# Redesigning an antibody Fv against a Pseudomonas DUF2511 domain-containing protein

Target sequence: MKRMTLSIVVLAMLASGVCGAERKSLKVSSKDYGDDWPFTVASVDLLCFGPSPKALARTSDGTVYALSGSARSHAKDHGWSDGEDITKPNPTMPSIKMDYSDIVQRAQALCGDA

Starting Fv: VH: QVQLQESGPGLVAPSQSLSITCTVSGFSLTSYNVNWVRQPPGKGLEWLGMIRKNGNTYYNSALKSRLSISKDNSKSQVFLKMNSLHTDDTARYYCARKIAEVMDYWGQGTTLTVSS VL: DIVLTQSPASLSASVGETVTITCRASGNIDKRLAWYQQKQGKSPQLLVYYTSFLADGVPSRFSGSGSGTQYSLKINSLQPEDFGSYYCQHGFDGLSTFGGGTKLEIK

Backbone model:
Amino acid sequence: MKRMTLSIVVLAMLASGVCGAERKSLKVSSKDYGDDWPFTVASVDLLCFGPSPKALARTSDGTVYALSGSARSHAKDHGWSDGEDITKPNPTMPSIKMDYSDIVQRAQALCGDA
Amino acid sequence: QVQLQESGPGLVAPSQSLSITCTVSGFSLTSYNVNWVRQPPGKGLEWLGMIRKNGNTYYNSALKSRLSISKDNSKSQVFLKMNSLHTDDTARYYCARKIAEVMDYWGQGTTLTVSS
Amino acid sequence: DIVLTQSPASLSASVGETVTITCRASGNIDKRLAWYQQKQGKSPQLLVYYTSFLADGVPSRFSGSGSGTQYSLKINSLQPEDFGSYYCQHGFDGLSTFGGGTKLEIK
């Protein structure tokens, strides 16, 4: 009878996927940045993609936003939204968006761990 | 009445080190970023680097190994240091206040001559 | 890294003429382009930011335009005080770069 075959296949597939994903993300939030928090949402998960490190932010609904210039250049290829869509106006020059370059640098450091 | 003023040694020998000071007034270094830009005689502008209000630094990749930017918030001073000077480092050196991605106020610059 | 290519490198024009200076980026810069004016012997001054917004005190005869990789500064009805050098600039990710400059001389 084939009772044991199903159990072995399920166990093998569940063991392989969990450990790597968390090393590539970092949660950041407005309470760590105060008035310097650049985003219209309270927190994001920072991600990095590829050897030309592409800085990304993921919001709680799962949408991924391209932050760095290299990420924005490849956004259409990966289905990433534009990071400016979740970025606050600059308080002293409201026609342009807040600078988030320090957050880009933190996200890019995640690729160094890979 | 935002003002920036650069001061430096004027003349330095090759292989020596440079230190230029930018003294600011009318704004706080804890609230604004400051950039360094140079201009060789008769040539264009070259961005050197930036120090942010939080102290993080960014550098021109071609010069990064020779540059250091630091500041003293209480003295309203930003410092540019450059090692291993060449005659090609002869230029007028500017500091400028950065807002967003642009430089809205500039110092008048100080000339550095690197000559034996 | 983004490279900005300005053209022409130099330009002669008369008072009252209209001139256009161009700046081409090596990749899409999403309108994050500024223009600076530098008069002879003076510091650069911010002229235009984010492609088309004039800095405070800049006369309306200056206008900026462009998108993607192609940008222009237009100066209508040149005045004697407009002669000097013009630089485009892009900044993002904490880094900045300038174009090679355009020297605008009186004819």
């Amino acid at each position: 009878m084939k009772r044991m075959t199903l159990s072995i296949v399920v166990l093998a597939m569940l063991a392989s996927g969990v450990c790597g994903a968390e090393r590539k993300s970092l949660k950041v939030s407005s309470k760590d940045y105060g008035d310097d928090w650049p985003f219209t949402v309270a927190s994001v998960d920072l991600l990095c993609f590829g050897p030309s490190p592409k800085a990304l932010a993921r919001t709680s609904d799962g949408t991924v936003y391209a932050l760095s210039g290299s990420a924005r250049s490849h956004a259409k290829d990966h289905g990433w939204s534009d990071g400016e869509d979740i970025t606050k106006p600059n308080p002293t020059m409201p026609s342009i968006k807040m600078d988030y370059s320090d957050i880009v640098q933190r996200a890019q450091a995640l690729c160094g761990d890979a | 009445q935002v003002q920036l003023q650069e001061s430096g040694p004027g003349l330095v020998a090759p292989s020596q080190s440079l230190s230029i000071t930018c003294t600011v007034s009318g704004f706080s270094l804890t609230s604004y970023n400051v950039n360094w830009v140079r201009q060789p005689p008769g040539k264009g502008l070259e961005w050197l680097g930036m120090i942010r209000k939080n102290g993080n630094t960014y550098y021109n990749s071609a010069l990064k190994s020779r540059l250091s930017i630091s500041k003293d918030n209480s003295k309203s001073q930003v410092f540019l240091k450059m090692n291993s000077l060449h005659t090609d480092d002869t230029a007028r050196y500017y500091c400028a206040r950065k807002i967003a991605e642009v430089m809205d106020y500039w110092g008048q610059g100080t000339t550095l001559t690197v000559s034996s | 890294d983004i490279v900005l290519t300005q053209s022409p490198a130099s330009l002669s024009a008369s008072v009252g003429e209209t001139v256009t200076i161009t700046c081409r980026a090596s990749g899409n810069i999403d309108k994050r382009l500024a223009w600076y004016q530098q008069k002879q012997g003076k510091s650069p001054q911010l002229l235009v930011y984010y492609t088309s917004f004039l800095a405070d005190g800049v006369p309306s005869r200056f206008s900026g335009s462009g998108s993607g990789t192609q940008y222009s500064l237009k100066i209508n009805s040149l005045q004697p005080e407009d002669f000097g050098s013009y630089y485009c600039q892009h900044g993002f990710d904490g880094l900045s770069t300038f174009g090679g400059g355009t020297k605008l001389e009186i004819k």

The site on this DUF2511 protein combines helical residues, including Arg72, Glu84, Ser101, Asp102 and Gln105, with loop residues, including Asp36, Thr92, Met93, Ile96 and Asp99. The binder's heavy and light chains carry the prefixes H: and L:, and unprefixed residues belong to the target. Numbering is sequential along each chain.

All structures and changes in binding described here are computed, not measured. Each design is built on the current lead, initially the starting Fv, and compared with it.

## 1. L:p.Asp30Phe

Set against the starting Fv, the L:p.Asp30Phe variant is predicted to bind far better. In CDR-L1, L:Asp30 forms a salt bridge with Arg72. Phenylalanine gives up that bridge but lies against both Arg72 and Ser73, while L:Arg32 loses its packing against Glu84. An aromatic face suits arginine's flat guanidinium group, and covering this surface may be worth more than pairing charges. The design becomes the current lead.

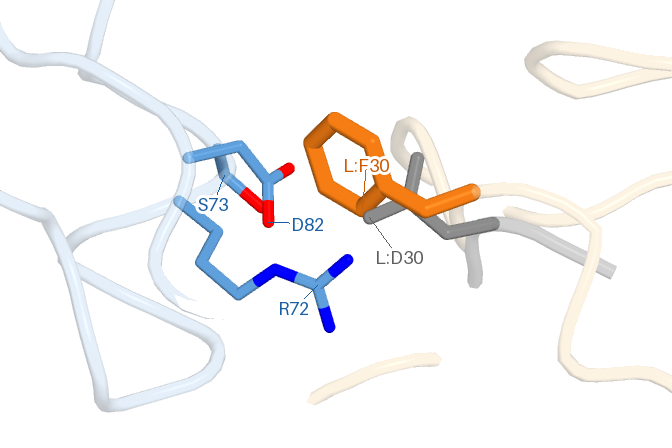
L:p.Asp30Phe beside Arg72, Ser73 and Asp82, with the old side chain gray, the new one orange and target residues blue. Dashes in these pictures mark polar contacts in a single prediction; only those that persist from model to model count as bonds in the text.

## 2. H:p.Tyr58Phe

Incorporating H:p.Tyr58Phe is predicted to leave affinity about the same. This CDR-H2 tyrosine hydrogen-bonds to Asp102 and to the backbone of Ser101 and Asp102. Phenylalanine loses those bonds but still rests on Ser101 and Gln105, suggesting that the hydroxyl adds little. The swap is not kept.

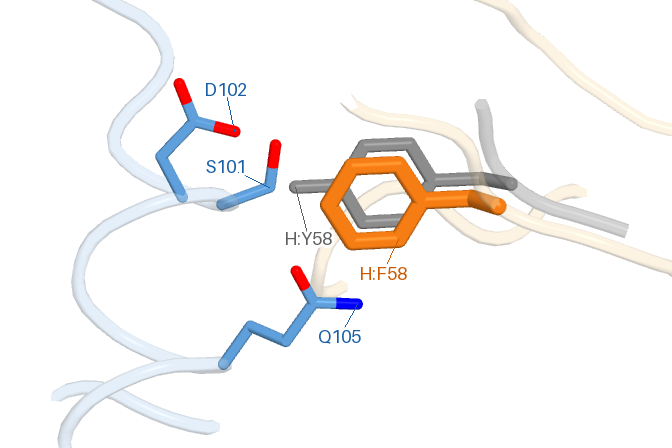
H:p.Tyr58Phe with Ser101, Asp102 and Gln105.

## 3. L:p.Tyr49Trp

Following L:p.Tyr49Trp, the target is expected to be bound far worse than by the current lead. Both rings touch Met93 and Ile96 from this framework position, so the contacts do not explain the loss. The larger indole may simply fit poorly. Tyrosine stays.

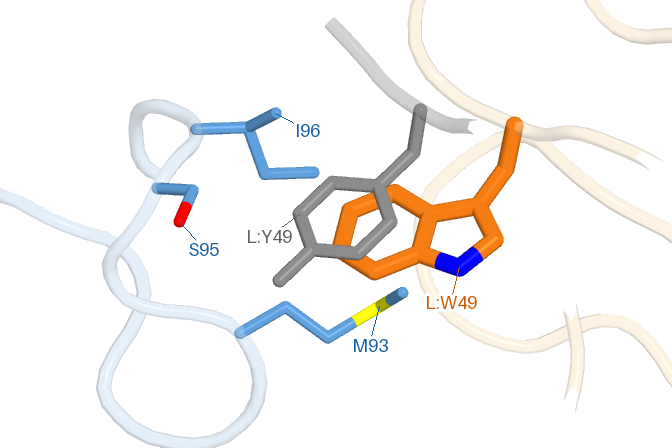
L:p.Tyr49Trp with Met93, Ser95 and Ile96.

## 4. H:p.Ala100Ser and H:p.Glu101His

With H:p.Ala100Ser and H:p.Glu101His together, the modelled interaction is reinforced. In CDR-H3, H:Ala100 touches Ile96, whereas serine hydrogen-bonds to the backbone of Lys97. H:Glu101 only grazes Ile96, while histidine settles against it. A new hydrogen bond and a less charged neighbor for isoleucine are both plausible benefits, but neither swap is tested alone. Both enter the current lead.

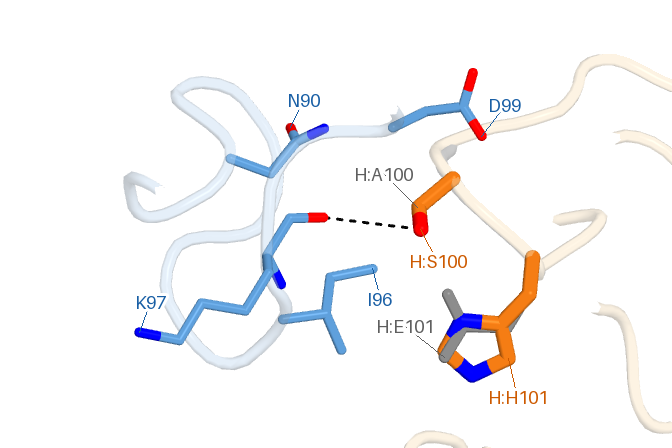
H:p.Ala100Ser and H:p.Glu101His with Asn90, Ile96, Lys97 and Asp99.

## 5. L:p.Phe53Asn

The L:p.Phe53Asn swap in CDR-L2 leaves predicted binding essentially as it is. Phenylalanine leans on Ser95, which the smaller asparagine hardly reaches. That contact appears to contribute little, and the current lead stands.

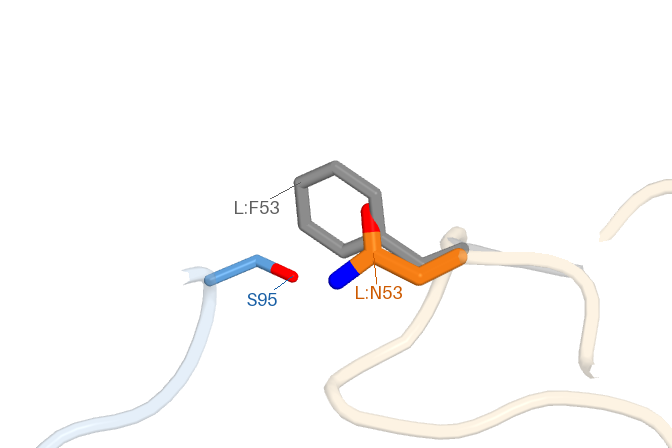
L:p.Phe53Asn with Ser95.

## 6. H:p.Arg52Trp and H:p.Lys53Ser

The variant carrying H:p.Arg52Trp and H:p.Lys53Ser proves far inferior to the current lead in predicted binding. In CDR-H2, H:Arg52 forms salt bridges with Asp99 and Asp102, and H:Lys53 with Asp36. Tryptophan instead lies across Asp99, Ser101 and Asp102, and serine scarcely meets Asp36. H:Tyr58 also loses its hold on Ser101, and new contacts from H:Val102 to Met93 and L:Asp93 to Gln105 do not compensate. Removing positive charge from an acidic surface is a plausible cause, but this design cannot apportion the loss. Neither swap is kept.

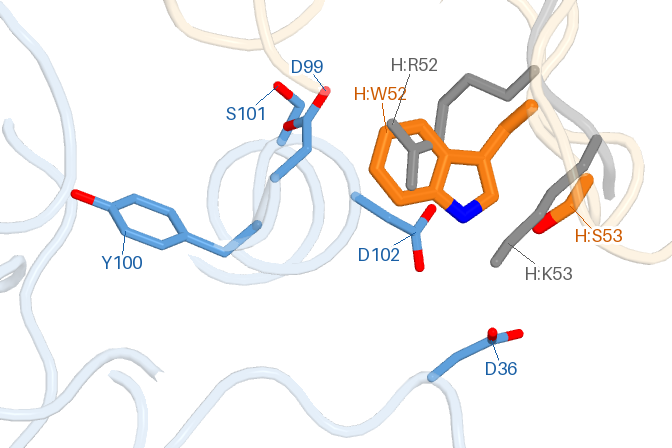
H:p.Arg52Trp and H:p.Lys53Ser with Asp36, Asp99, Ser101 and Asp102.

## 7. H:p.Tyr32Leu

Introducing H:p.Tyr32Leu makes no appreciable difference to computed affinity. The CDR-H1 tyrosine touches and hydrogen-bonds to Thr92, which leucine merely brushes. The bond from H:Ser100 to Lys97 disappears too, so neither bond seems essential. The current lead is unchanged.

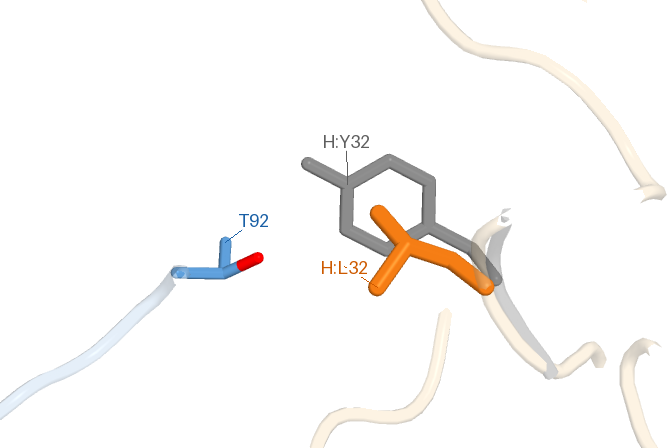
H:p.Tyr32Leu with Thr92.

## 8. H:p.Arg52Trp

After H:p.Arg52Trp alone, the target is expected to be bound about as well as by the current lead. Tryptophan again trades the arginine's salt bridges for contact with Asp99, Ser101 and Asp102. H:Asn56 gains a hydrogen bond to Gln105 and H:Val102 reaches Met93, while H:Tyr58 stops resting on Ser101.

Since this trade is tolerated, the loss in design 6 points to H:p.Lys53Ser and the broken Asp36 bridge, either alone or in combination with tryptophan. The swap is not kept.

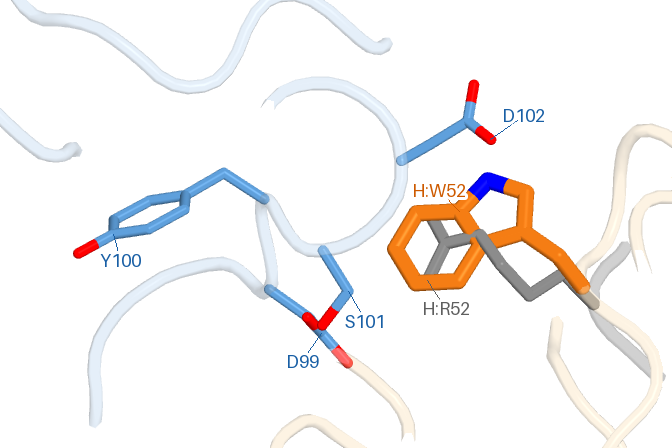
H:p.Arg52Trp with Asp99, Tyr100, Ser101 and Asp102.

## 9. H:p.Arg52Ser

Owing to H:p.Arg52Ser, the predicted interaction is strengthened. Serine replaces the salt bridges with a hydrogen bond to Asp102. H:Lys53 now nestles against Asp36 and H:Val102 against Met93, although H:Ser100 loses its bond to Lys97. A small polar residue may satisfy Asp102 while leaving the loop more room than arginine or tryptophan does. This design becomes the current lead.

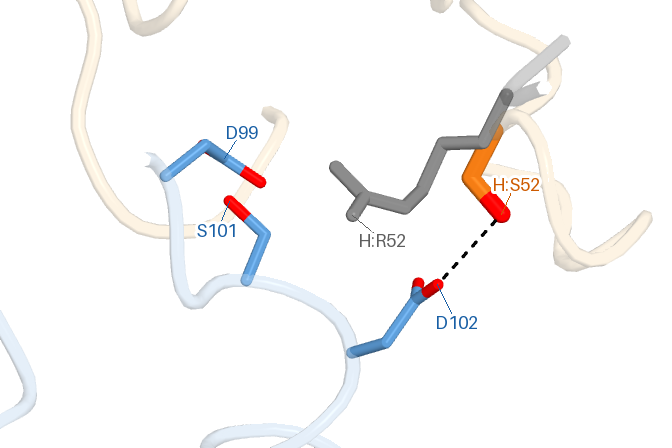
H:p.Arg52Ser with Asp99, Ser101 and Asp102.

## 10. H:p.Tyr32Ile

The H:p.Tyr32Ile swap in CDR-H1 leaves modelled binding much as before. Isoleucine loses tyrosine's hold on Thr92 and makes no lasting contact of its own. As with leucine, the result suggests that little depends on this side chain. Tyrosine remains.

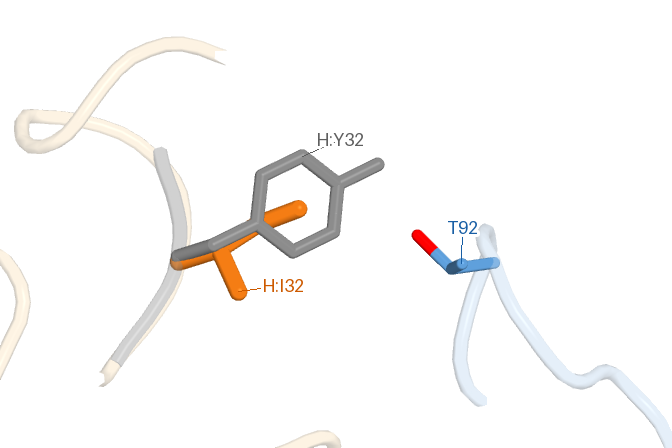
H:p.Tyr32Ile with Thr92.

## 11. L:p.Tyr50Arg

Compared with the current lead, the L:p.Tyr50Arg variant is about equal in predicted binding. Both residues lie against Ile96 from CDR-L2, so arginine's long aliphatic stem may stand in for the ring. The added charge finds no salt bridge, and the swap is set aside.

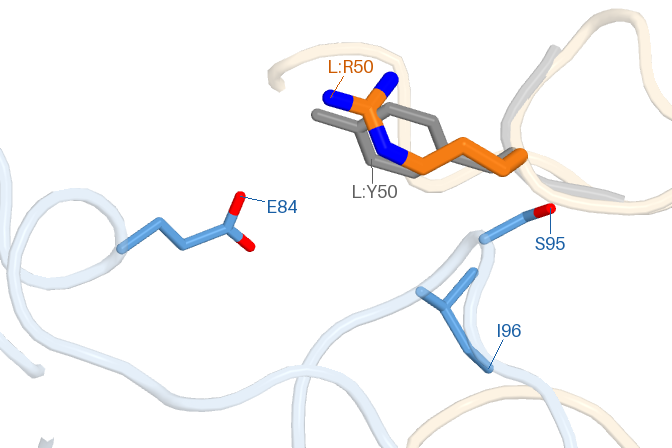
L:p.Tyr50Arg with Glu84, Ser95 and Ile96.

## 12. L:p.Asp93Ser

Incorporating L:p.Asp93Ser is expected to reduce affinity sharply. In CDR-L3, the aspartate touches Ser68 and Val104 and hydrogen-bonds to the backbone of Gly69. Serine retains only the Val104 contact. Elsewhere, H:Tyr32 lets go of Thr92, while H:Ser100 engages Ile96 and Lys97. A carboxylate is a good acceptor for a backbone NH, and serine is probably too short to replace it here. Aspartate stays.

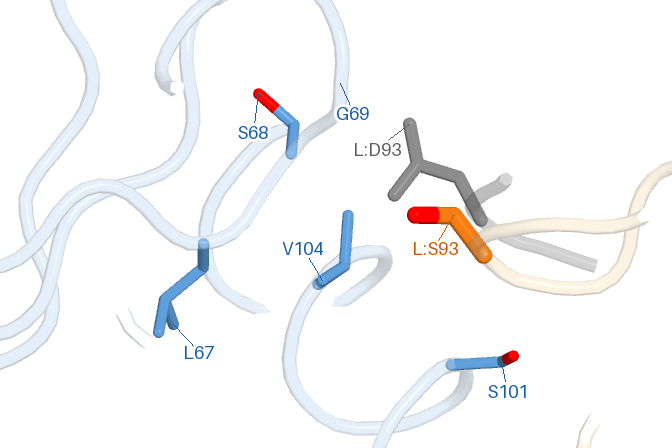
L:p.Asp93Ser with Ser68, Gly69 and Val104.

## 13. H:p.Tyr58Asp

Following H:p.Tyr58Asp, predicted binding is far weaker than that of the current lead. Aspartate hydrogen-bonds to Gln105 but loses the ring's packing and the bonds to Ser101 and Asp102. H:Ile99 parts from Met93 and L:Gly94 from Ser101, though H:Asn33 gains a bond to Asp99 and H:Asn54 presses closer to Asp102. Because phenylalanine is tolerated here, the likely causes are the missing ring and a negative charge near Asp102. The swap is dropped.

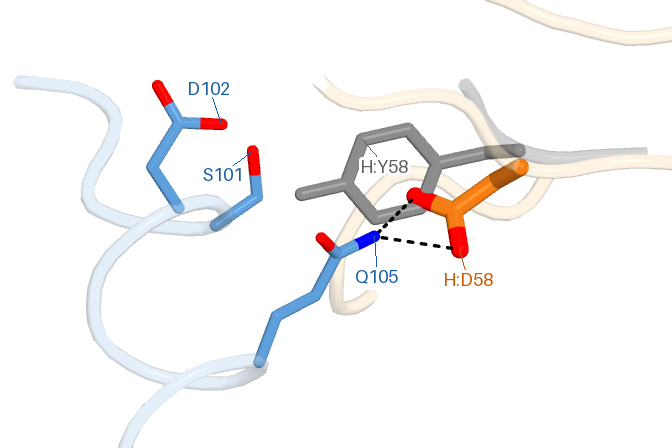
H:p.Tyr58Asp with Ser101, Asp102 and Gln105.

## 14. H:p.Ser52Pro

With H:p.Ser52Pro, the modelled interaction is severely undermined. Proline makes no stable target contact, and the hydrogen bonds to Asp102 vanish from position 52, H:Asn54 and H:Asn56 alike. H:Lys53 also loses its packing against Asp36. New bonds form from H:Asn33 to Asp99 and from H:Asn56 and H:Tyr58 to Gln105. Such widespread change suggests that proline's constrained backbone reshapes CDR-H2. Serine is retained.

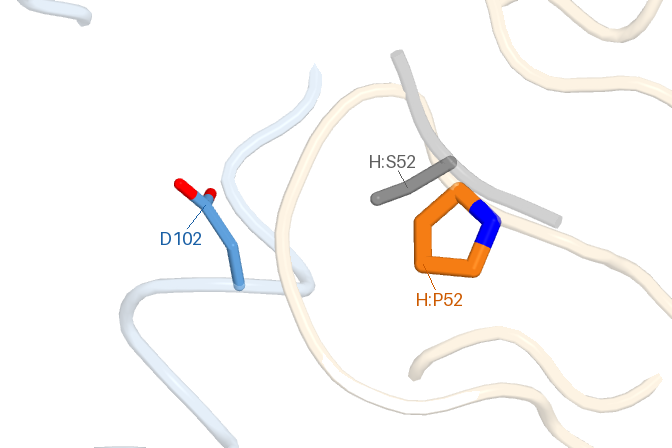
H:p.Ser52Pro with Asp102.

## 15. H:p.Asn54Thr

The H:p.Asn54Thr swap in CDR-H2 leaves predicted binding about level. Threonine preserves asparagine's hydrogen bond to Asp102, and H:Asn56 additionally touches and bonds to Gln105. Either small donor seems adequate, and the current lead stands.

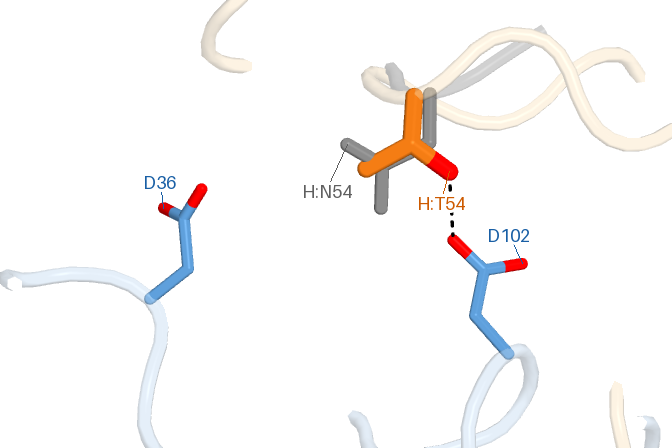
H:p.Asn54Thr with Asp36 and Asp102.

## The final design

Design 9 is the best overall and is predicted to bind far better than the starting Fv. It carries L:p.Asp30Phe, H:p.Ala100Ser, H:p.Glu101His and H:p.Arg52Ser. Its interface is modelled with confidence, although H:Ser100 and H:His101 show no firm target contacts in it, leaving the reason for their joint benefit uncertain.

Final sequence: VH: QVQLQESGPGLVAPSQSLSITCTVSGFSLTSYNVNWVRQPPGKGLEWLGMISKNGNTYYNSALKSRLSISKDNSKSQVFLKMNSLHTDDTARYYCARKISHVMDYWGQGTTLTVSS VL: DIVLTQSPASLSASVGETVTITCRASGNIFKRLAWYQQKQGKSPQLLVYYTSFLADGVPSRFSGSGSGTQYSLKINSLQPEDFGSYYCQHGFDGLSTFGGGTKLEIK

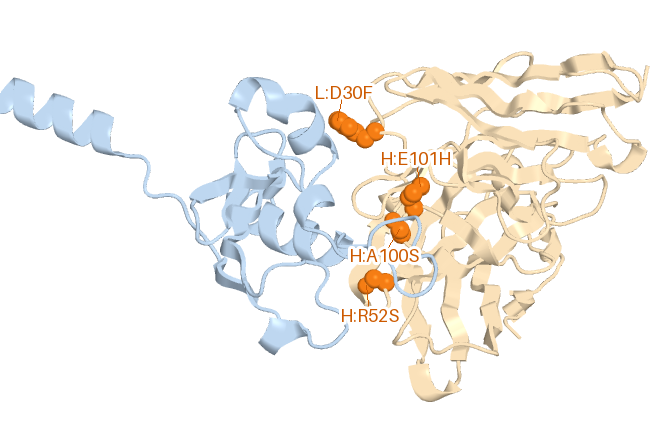
The final complex, with the target pale blue, the binder pale orange and side chains that differ from the start as orange spheres.

## What the target wants

On the light chain, the predictions favor phenylalanine at L:30 over Arg72 and Ser73, aspartate at L:93 against the Gly69 backbone, and tyrosine at L:49 on Met93 and Ile96. On the heavy chain, they favor small hydrogen-bond donors at H:52 and H:54 around Asp102, an aromatic ring at H:58 over Ser101 and Gln105, the H:Ser100 and H:His101 pair, and probably lysine at H:53 for Asp36. Positions H:32, L:50 and L:53 tolerate the replacements tried.

The predictions argue against tryptophan at L:49, serine at L:93, aspartate at H:58, proline at H:52, and tryptophan at H:52 combined with serine at H:53. Salt bridges are best judged individually, since giving up those at L:30 and H:52 for a phenylalanine and a serine improves predicted binding.